# Substitutions in a minibinder against a transporter substrate-binding protein

The target is a transporter substrate-binding domain-containing protein from Alphaproteobacteria.

Target sequence: MRNLFSLAIVIALMSVPATKASERLKLATLDWPPYVMSDGSGPNTDTVREVFARAGVDVEIEVFPWNRAIRLAAEDPQWIGVYPEYYSEDIDAEKKGRRCLFSRSFGTSPVGFLKRKDSRFSWSAHHDLSRYVIGVVRGYVNEDLLDQMILTGEVTAELAENDFENILKVAARRSDAIVIDKHVYQYLTENLELIAKVADQLEFDEKLLVEHGLHVCFENTEAGRSARDLFDRSLSEMLSGNGRTSPASEKSDASSDG

Starting binder sequence: SFTEEDFDRLLDASEALAEKGDKGPLKEFIDDALNEDSPKDLVDKIEALHAVFGDEFWEELDDEDREKIKEAFDEAEKSGVKFLDPALYAKLRQ

Folding the sequences together gives this model.
Amino acid sequence: MRNLFSLAIVIALMSVPATKASERLKLATLDWPPYVMSDGSGPNTDTVREVFARAGVDVEIEVFPWNRAIRLAAEDPQWIGVYPEYYSEDIDAEKKGRRCLFSRSFGTSPVGFLKRKDSRFSWSAHHDLSRYVIGVVRGYVNEDLLDQMILTGEVTAELAENDFENILKVAARRSDAIVIDKHVYQYLTENLELIAKVADQLEFDEKLLVEHGLHVCFENTEAGRSARDLFDRSLSEMLSGNGRTSPASEKSDASSDG
Amino acid sequence: SFTEEDFDRLLDASEALAEKGDKGPLKEFIDDALNEDSPKDLVDKIEALHAVFGDEFWEELDDEDREKIKEAFDEAEKSGVKFLDPALYAKLRQ
């Protein structure tokens, strides 16, 4: 006796309109206020969520220590990427690196040096930095030439596990200056009492190191490439829509005053 | 009050854990923090521990320690202390 109803059962299952559970991409991030808060909220998260939502994709966000976040994004296929990341050719899988399929920039970050007020730290060119111990966060991209000089030993680095520890290290004279985003330092000074206590001893150096874009770093896989391409298309549409709302008075004011 | 010696010890504990997996200095710092008489001083040290170690320092606490910490945060809140990490205090309150 043959079971010919197996085809009918398969057809009936295939004929059910599938409201599949919505596919959800998982992104790792860090506690990096004011950009990303300790609960994963914040303007960088809002932007990343909005860009994916316009493409019909929900994202799940989870905060980790940075080195875990980048490892998850690089090595665990359940995690499609990590944000926010600074661009570097050395980690760009489409250039010299292996780890990261970079999105288009969705934000900016002014990066410079924090130093003690009584420090003799002063620089005008990268070679000046070789005279100092520079505090950097483990696993951060800083700036390509500085990172190369650290890698070769031309600049001596003092490693920290996060921005909070990096600030404490320069205050404790374990480095001469540290690399940090200006808004992160301002936020920590205004919101963490321990940082506020040392802030009177510290000042931001006048010369910025770099003005970075902020990117999603997608996993170097087929899935990561598809997610990056989707993100970039949606972001481009978002930016084009925002550009179409430019006020005529703003353009008129720039033309007539300038 | 959080002294310069306190954050040298905190930084040394972080380095010991990161480089050697040695939790001894961290446990010692936590024990000393829990002996603070001032709720404000305990809160300051706990916020610093959380800022440096994230959730990992919670693994070094038992229920009695967590209750003592929660009581200190409750007292500091009544005194008008503004907490710097709402997620930390929310975790303490369940």
């Amino acid at each position: 006796m043959r079971n010919l109803f197996s085809l009918a059962i398969v057809i009936a299952l295939m004929s059910v309109p599938a409201t599949k559970a919505s596919e959800r991409l998982k992104l790792a991030t860090l506690d990096w206020p004011p950009y990303v808060m300790s609960d994963g909220s914040g303007p960088n998260t809002d932007t990343v969520r909005e860009v994916f939502a316009r493409a019909g994709v929900d994202v799940e966000i989870e905060v980790f220590p940075w080195n875990r976040a980048i490892r998850l994004a690089a090595e665990d296929p359940q995690w499609i990427g990590v944000y926010p990341e600074y661009y570097s050719e050395d980690i760009d899988a489409e250039k010299k690196g292996r780890r990261c399929l970079f999105s288009r920039s969705f934000g900016t970050s002014p990066v410079g040096f924090l130093k003690r007020k009584d420090s003799r730290f002063s620089w005008s060119a990268h070679h000046d930095l070789s005279r100092y111990v520079i505090g950097v966060v483990r696993g951060y991209v800083n700036e390509d030439l500085l990172d190369q000089m650290i890698l070769t030993g031309e600049v001596t680095a003092e490693l920290a596990e996060n921005d909070f520890e990096n600030i404490l290290k320069v205050a404790a004279r374990r480095s001469d200056a540290i690399v940090i985003d200006k808004h992160v330092y301002q936020y920590l000074t205004e919101n963490l009492e321990l940082i506020a206590k040392v802030a009177d001893q510290l000042e931001f150096d006048e010369k910025l190191l770099v003005e970075h874009g902020l990117h999603v770093c997608f996993e170097n896989t087929e899935a990561g490439r598809s997610a990056r391409d989707l993100f970039d298309r949606s972001l481009s549409e978002m930016l084009s829509g925002n550009g179409r709302t430019s006020p005529a008075s703003e353009k008129s004011d720039a033309s007539s005053d300038g | 009050s959080f002294t310069e010696e306190d954050f040298d010890r905190l930084l040394d504990a972080s380095e010991a854990l990161a480089e050697k997996g040695d939790k001894g200095p961290l446990k010692e710092f936590i024990d000393d923090a829990l002996n603070e008489d001032s709720p404000k001083d305990l809160v300051d040290k706990i916020e610093a521990l959380h800022a440096v170690f994230g959730d990992e320092f919670w693994e070094e606490l038992d229920d009695e320690d967590r209750e003592k910490i929660k009581e200190a945060f409750d007292e500091a809140e009544k005194s008008g202390v503004k907490f710097l990490d709402p997620a930390l205090y929310a975790k303490l309150r369940q």

All structures and binding changes here come from a computational model that predicts and judges interfaces, and none is measured.

## Trial 1: D12N and A18K

In the binder's first helix, D12 forms a salt bridge with target R174, and A18 just grazes target E161. Does a variant with D12N and A18K gain or lose predicted affinity relative to the reference (the best design so far, here the starting binder)?

It is predicted to lose affinity. N12 holds R174 by a hydrogen bond, K18 packs against E161 and forms a salt bridge with it, and binder A87 gains contact with target S38. Binder V52, however, loses its backbone hydrogen bond to target N162. The new charge pair may not repay the lost bonds, though neither substitution is tested alone.

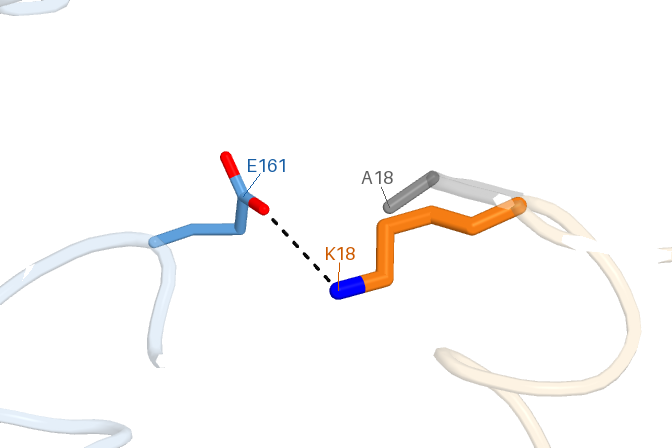
A18K beside target E161, with the old side chain in gray, the new one in orange and target residues in blue. Dashes in these pictures mark polar contacts in a single prediction; the discussion ignores those that don't recur across predictions.

## Trial 2: E47Q and L84F

Binder E47, in helix 3, has no lasting contact with the target, while L84, in a loop, rests against target N191, L192 and E193. Is the variant with E47Q and L84F expected to bind worse than the reference?

No, it is predicted to bind better, and it becomes the reference. Q47 stays clear of the target and F84 only brushes N191, so the contacts do not explain the gain. Either substitution could be responsible.

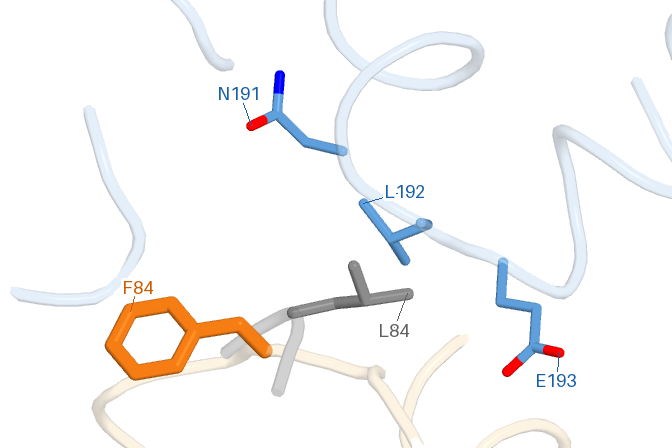
L84F with target N191, L192 and E193.

## Trial 3: L11F and V52R

Binder L11, in helix 1, nestles among target E165, L168, K169 and R174. The backbone of binder V52, in helix 3, hydrogen-bonds to target N162. Would L11F with V52R tighten or loosen the modelled grip?

They loosen it greatly in the prediction, and the reference stands. The model cannot place this variant on the target with confidence. A rigid ring may not fit the leucine's niche, or a long, charged arginine may disturb helix 3's approach; this pair cannot separate the two ideas.

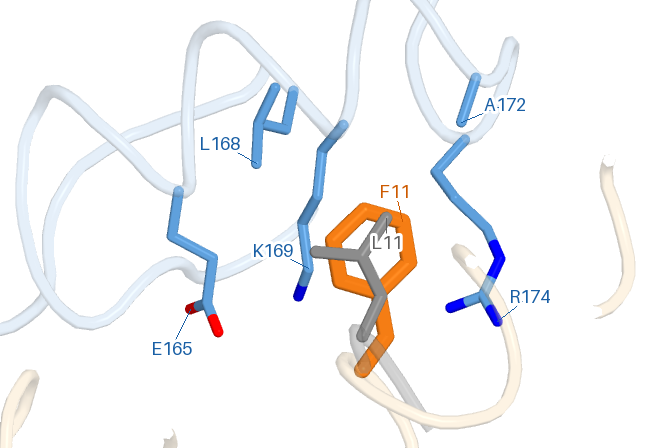
L11F with target E165, L168, K169, A172 and R174.

## Trial 4: E56M and P86A

Binder E56, in helix 4, makes no consistent target contact, and P86, in helix 6, lightly touches target S38. What consequence do E56M and P86A have for predicted binding?

Essentially none, so the reference is kept. M56 does not engage the target either, and A86 makes a backbone hydrogen bond to S38. That bond lies at the edge of the interface, where it may be worth little.

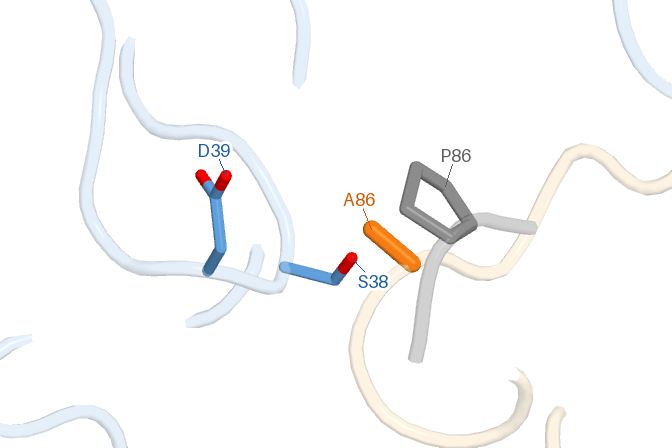
P86A with target S38 and D39.

## Trial 5: D8S

Binder D8, in helix 1, holds target R174 through a salt bridge and a backbone hydrogen bond. Does the D8S variant gain or lose affinity in the model?

Its computed affinity falls, and the substitution is dropped. S8 still hydrogen-bonds to R174, and binder F84 settles against target Y187 and N191. The likely cost is the salt bridge, since a neutral hydroxyl attracts arginine less than a carboxylate does, at least with the rest of this binder unchanged.

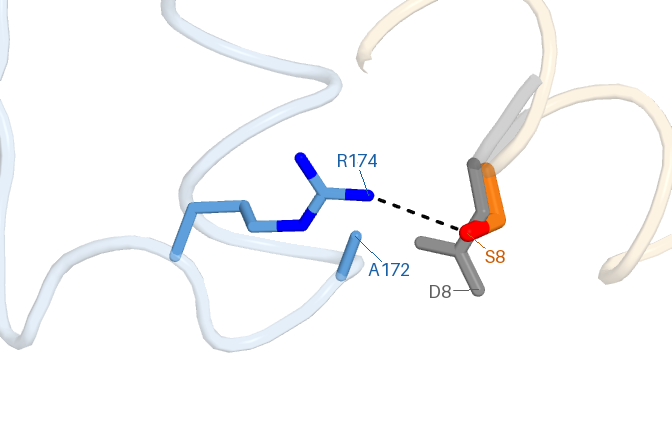
D8S with target A172 and R174.

## Trial 6: F7V

Binder F7, in helix 1, lies against a hydrophobic patch formed by target L168, L194 and V198. Is the F7V variant predicted to be a worse binder than the reference?

No, it is predicted to be better, and F7V is carried forward. V7 makes only light contact with target L168, A172 and L194. Elsewhere, binder F84 packs against target N191 and binder P86 against target M37, although binder D85 nears the like charge of target D31. The smaller side chain may let the whole binder seat more comfortably.

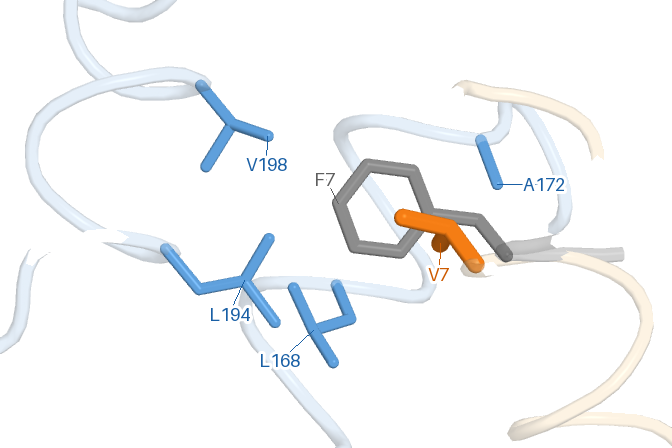
F7V with target L168, A172, L194 and V198.

## Trial 7: L11F and K40N

Binder L11 still sits among target E165, L168, K169 and R174, and binder K40, in helix 3, forms a salt bridge with target E193. Would L11F with K40N be expected to tighten or loosen the grip?

The predicted grip is far looser, and no reliable binding pose emerges, so neither substitution is kept. Losing the salt bridge could contribute, but L11F is shared with trial 3, which makes the ring the stronger suspect.

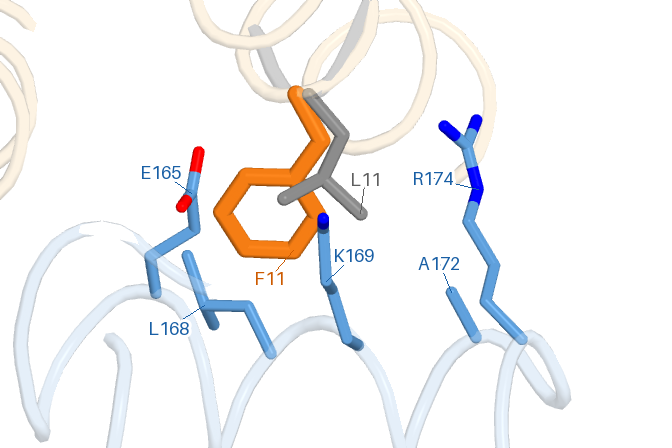
L11F, with the variant laid onto the earlier design's pose, beside target E165, L168, K169, A172 and R174.

## Trial 8: L11Y and A51V

Binder L11 packs against target E165, L168, K169 and R174. Binder A51, in helix 3, touches target F164 and hydrogen-bonds through its backbone to N162. What do L11Y and A51V do to computed binding?

Predicted binding becomes weaker, and the reference remains. The binder adopts a different pose: Y11 lies against target R104, S105 and L239 and hydrogen-bonds to the S105 backbone, while V51 meets target F106 and L239. The original site may have no room for an aromatic ring at position 11, though the branched valine could also play a part.

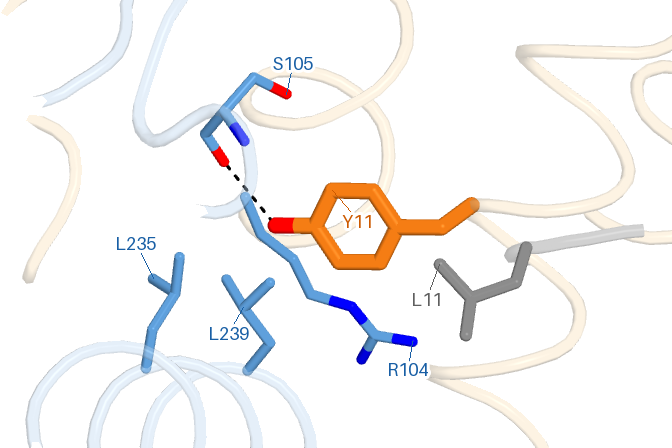
L11Y, with the old binder laid onto the new pose, beside target R104, S105, L235 and L239.

## Trial 9: A87N

Binder A87, in helix 6, rests on target S38 and makes a backbone hydrogen bond to it. Does A87N raise or lower predicted affinity?

Neither; computed affinity is about the same, and A87 stays. N87 hydrogen-bonds to both the backbone and side chain of S38 and touches target D39, but binder P86 loses its packing against target M37 and D39. The gains and losses plausibly cancel.

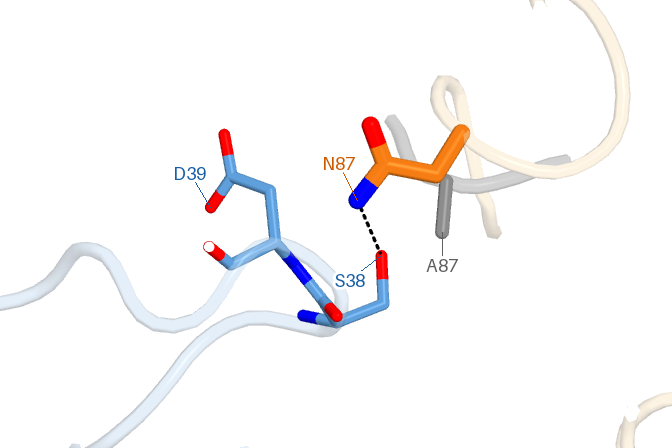
A87N with target S38 and D39.

## Trial 10: L11F and F84K

Binder L11 occupies its niche among target E165, L168, K169 and R174, while binder F84 leans on target N191 and L192. Is the variant with L11F and F84K worse than the reference in the model?

Yes, it is predicted to bind far worse and is set aside. Again the model finds no trustworthy pose. L11F has now given this result with three different partners, which strongly suggests that the site cannot accommodate the ring, even though L11F is never tested alone.

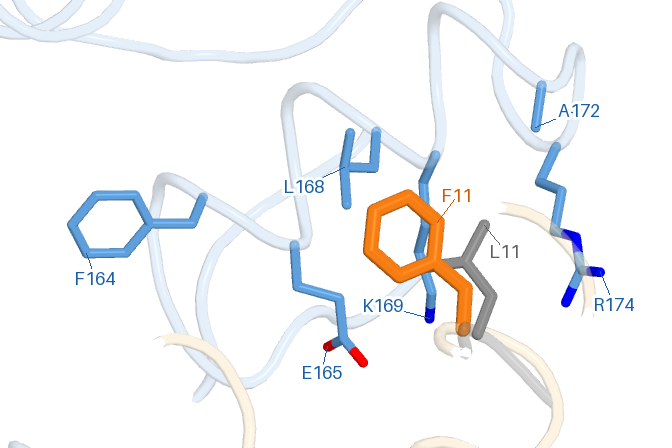
L11F, with the variant laid onto the earlier design's pose, beside target F164, E165, L168, K169, A172 and R174.

## Trial 11: F2L and A51E

Binder F2, in the N-terminal loop, touches target L194 and makes a backbone hydrogen bond to K197. Binder A51 packs against target F164, with its backbone bonded to N162. Would F2L and A51E tighten or loosen the modelled hold?

Neither, according to the prediction, so the reference is unchanged. L2 keeps the L194 contact without the bond to K197, and E51 keeps both of the alanine's interactions. Binder D55 gains a salt bridge with target R68, while binder P86 and A87 lose some of their hold on the target's M37–D39 loop. Position 51 apparently accepts a longer, flexible side chain, perhaps because its hydrogen bond uses the backbone.

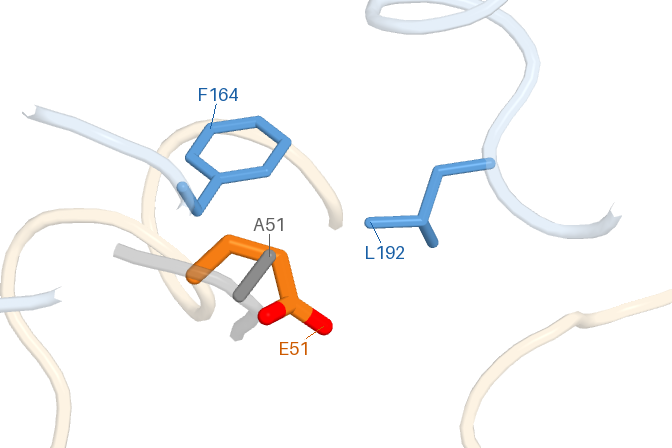
A51E with target F164 and L192.

## Trial 12: A87F

Binder A87 lies against target S38, with its backbone hydrogen-bonded to that serine. What consequence does A87F have for expected binding?

Binding is predicted to weaken, and the substitution is rejected. F87 packs against target S38 and D39, but the backbone hydrogen bond disappears. So do the hydrogen bonds from binder D85 to target S38 and from binder V52 to target N162, although D85 does escape the like charge of target D31. Since asparagine is tolerated here, the likely trouble is a bulky, nonpolar ring displacing the binder from a polar loop.

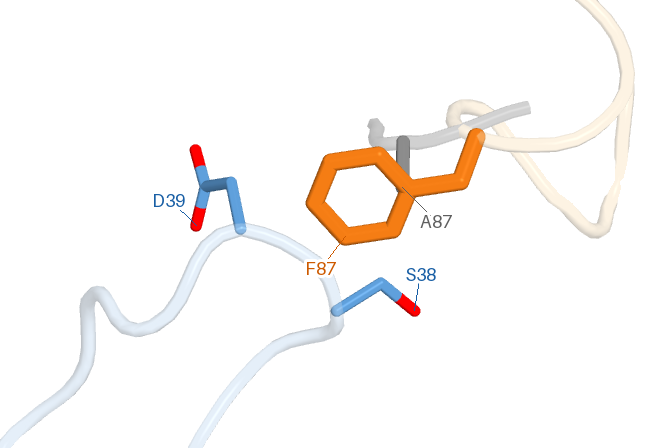
A87F with target S38 and D39.

## Trial 13: D8S and K40T

Binder D8 forms a salt bridge with target R174, and binder K40 forms one with target E193. Does the variant with D8S and K40T gain or lose computed affinity?

Neither; predicted affinity barely moves, and the reference is retained. S8 hydrogen-bonds to R174, T40 has no persistent target contact, and binder D44 no longer sits close to the like-charged E193. Relief of that repulsion may offset the lost salt bridges. The reference has also acquired F7V since trial 5, so the cost of D8S may depend on its surroundings.

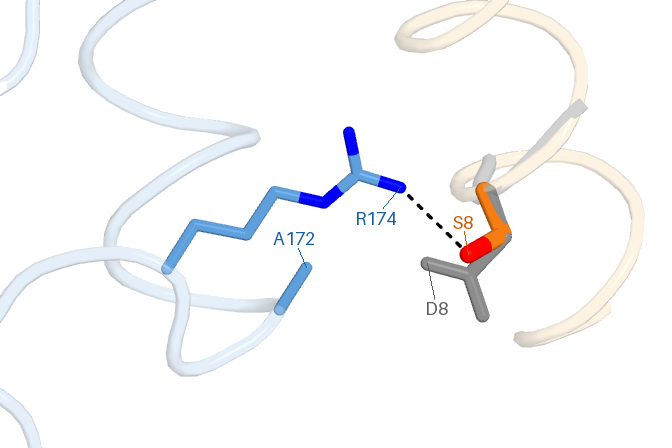
D8S with target A172 and R174.

## Trial 14: V81F and F84K

In the binder's loop before helix 6, V81 has no regular target contact, and F84 packs against target N191 and L192. Is the variant with V81F and F84K predicted to bind worse than the reference?

No, it is about equivalent in the model, and neither substitution is adopted. F81 stays off the target, while K84 touches N191 and makes a backbone hydrogen bond to target Y187. Lysine's long aliphatic stem may stand in for the ring. This tolerance points further toward L11F as the cause in trial 10.

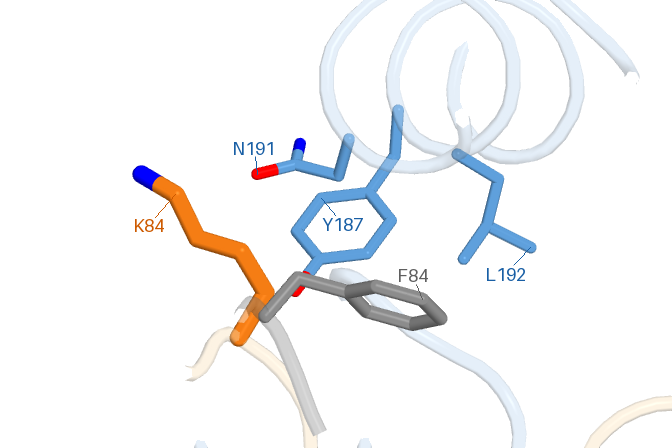
F84K with target Y187, N191 and L192.

## Trial 15: N35P and A48V

Binder N35, in a loop, does not steadily engage the target, and A48, in helix 3, only skims target L194. Would N35P and A48V tighten or loosen the predicted grip?

They tighten the modelled grip, and this variant becomes the reference. V48 packs against target F164 and L194, and binder V7 now packs against L194 too. Valine probably fills a hydrophobic gap that alanine leaves open. P35 makes no lasting contact but could stiffen its loop, so the credit cannot be assigned to either substitution alone.

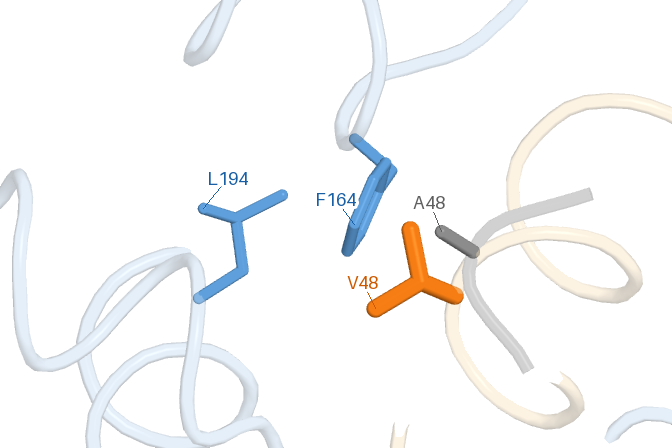
A48V with target F164 and L194.

## What the target wants from a binder

The best design overall carries F7V, N35P, E47Q, A48V and L84F. It is predicted to bind far better than the starting binder, with a confidently modelled interface.

Final binder sequence: SFTEEDVDRLLDASEALAEKGDKGPLKEFIDDALPEDSPKDLVDKIQVLHAVFGDEFWEELDDEDREKIKEAFDEAEKSGVKFFDPALYAKLRQ

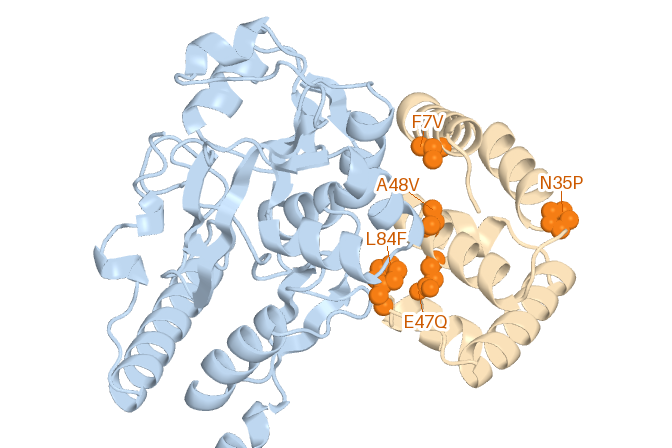
The final complex, with the target in pale blue, the binder in pale orange and side chains that differ from the start as orange spheres.

The predictions favor modest aliphatic side chains at the heart of the interface: binder L11 among target E165, L168, K169 and R174, and binder V7 and V48 against the target's L194 and F164 patch. Binder A51 and V52 add packing against F164 and backbone hydrogen bonds to target N162.

Around this core, the model favors acidic residues at binder positions 8 and 12 facing target R174, although D8 is dispensable in one combination. Binder position 84 accepts phenylalanine or lysine near target N191, and position 87 suits alanine or asparagine beside target S38.

The predictions argue against aromatic rings at binder positions 7, 11 and 87, above all at 11. For this target, side chains that fit the available space appear to matter more than added bulk or extra polar bonds at the rim.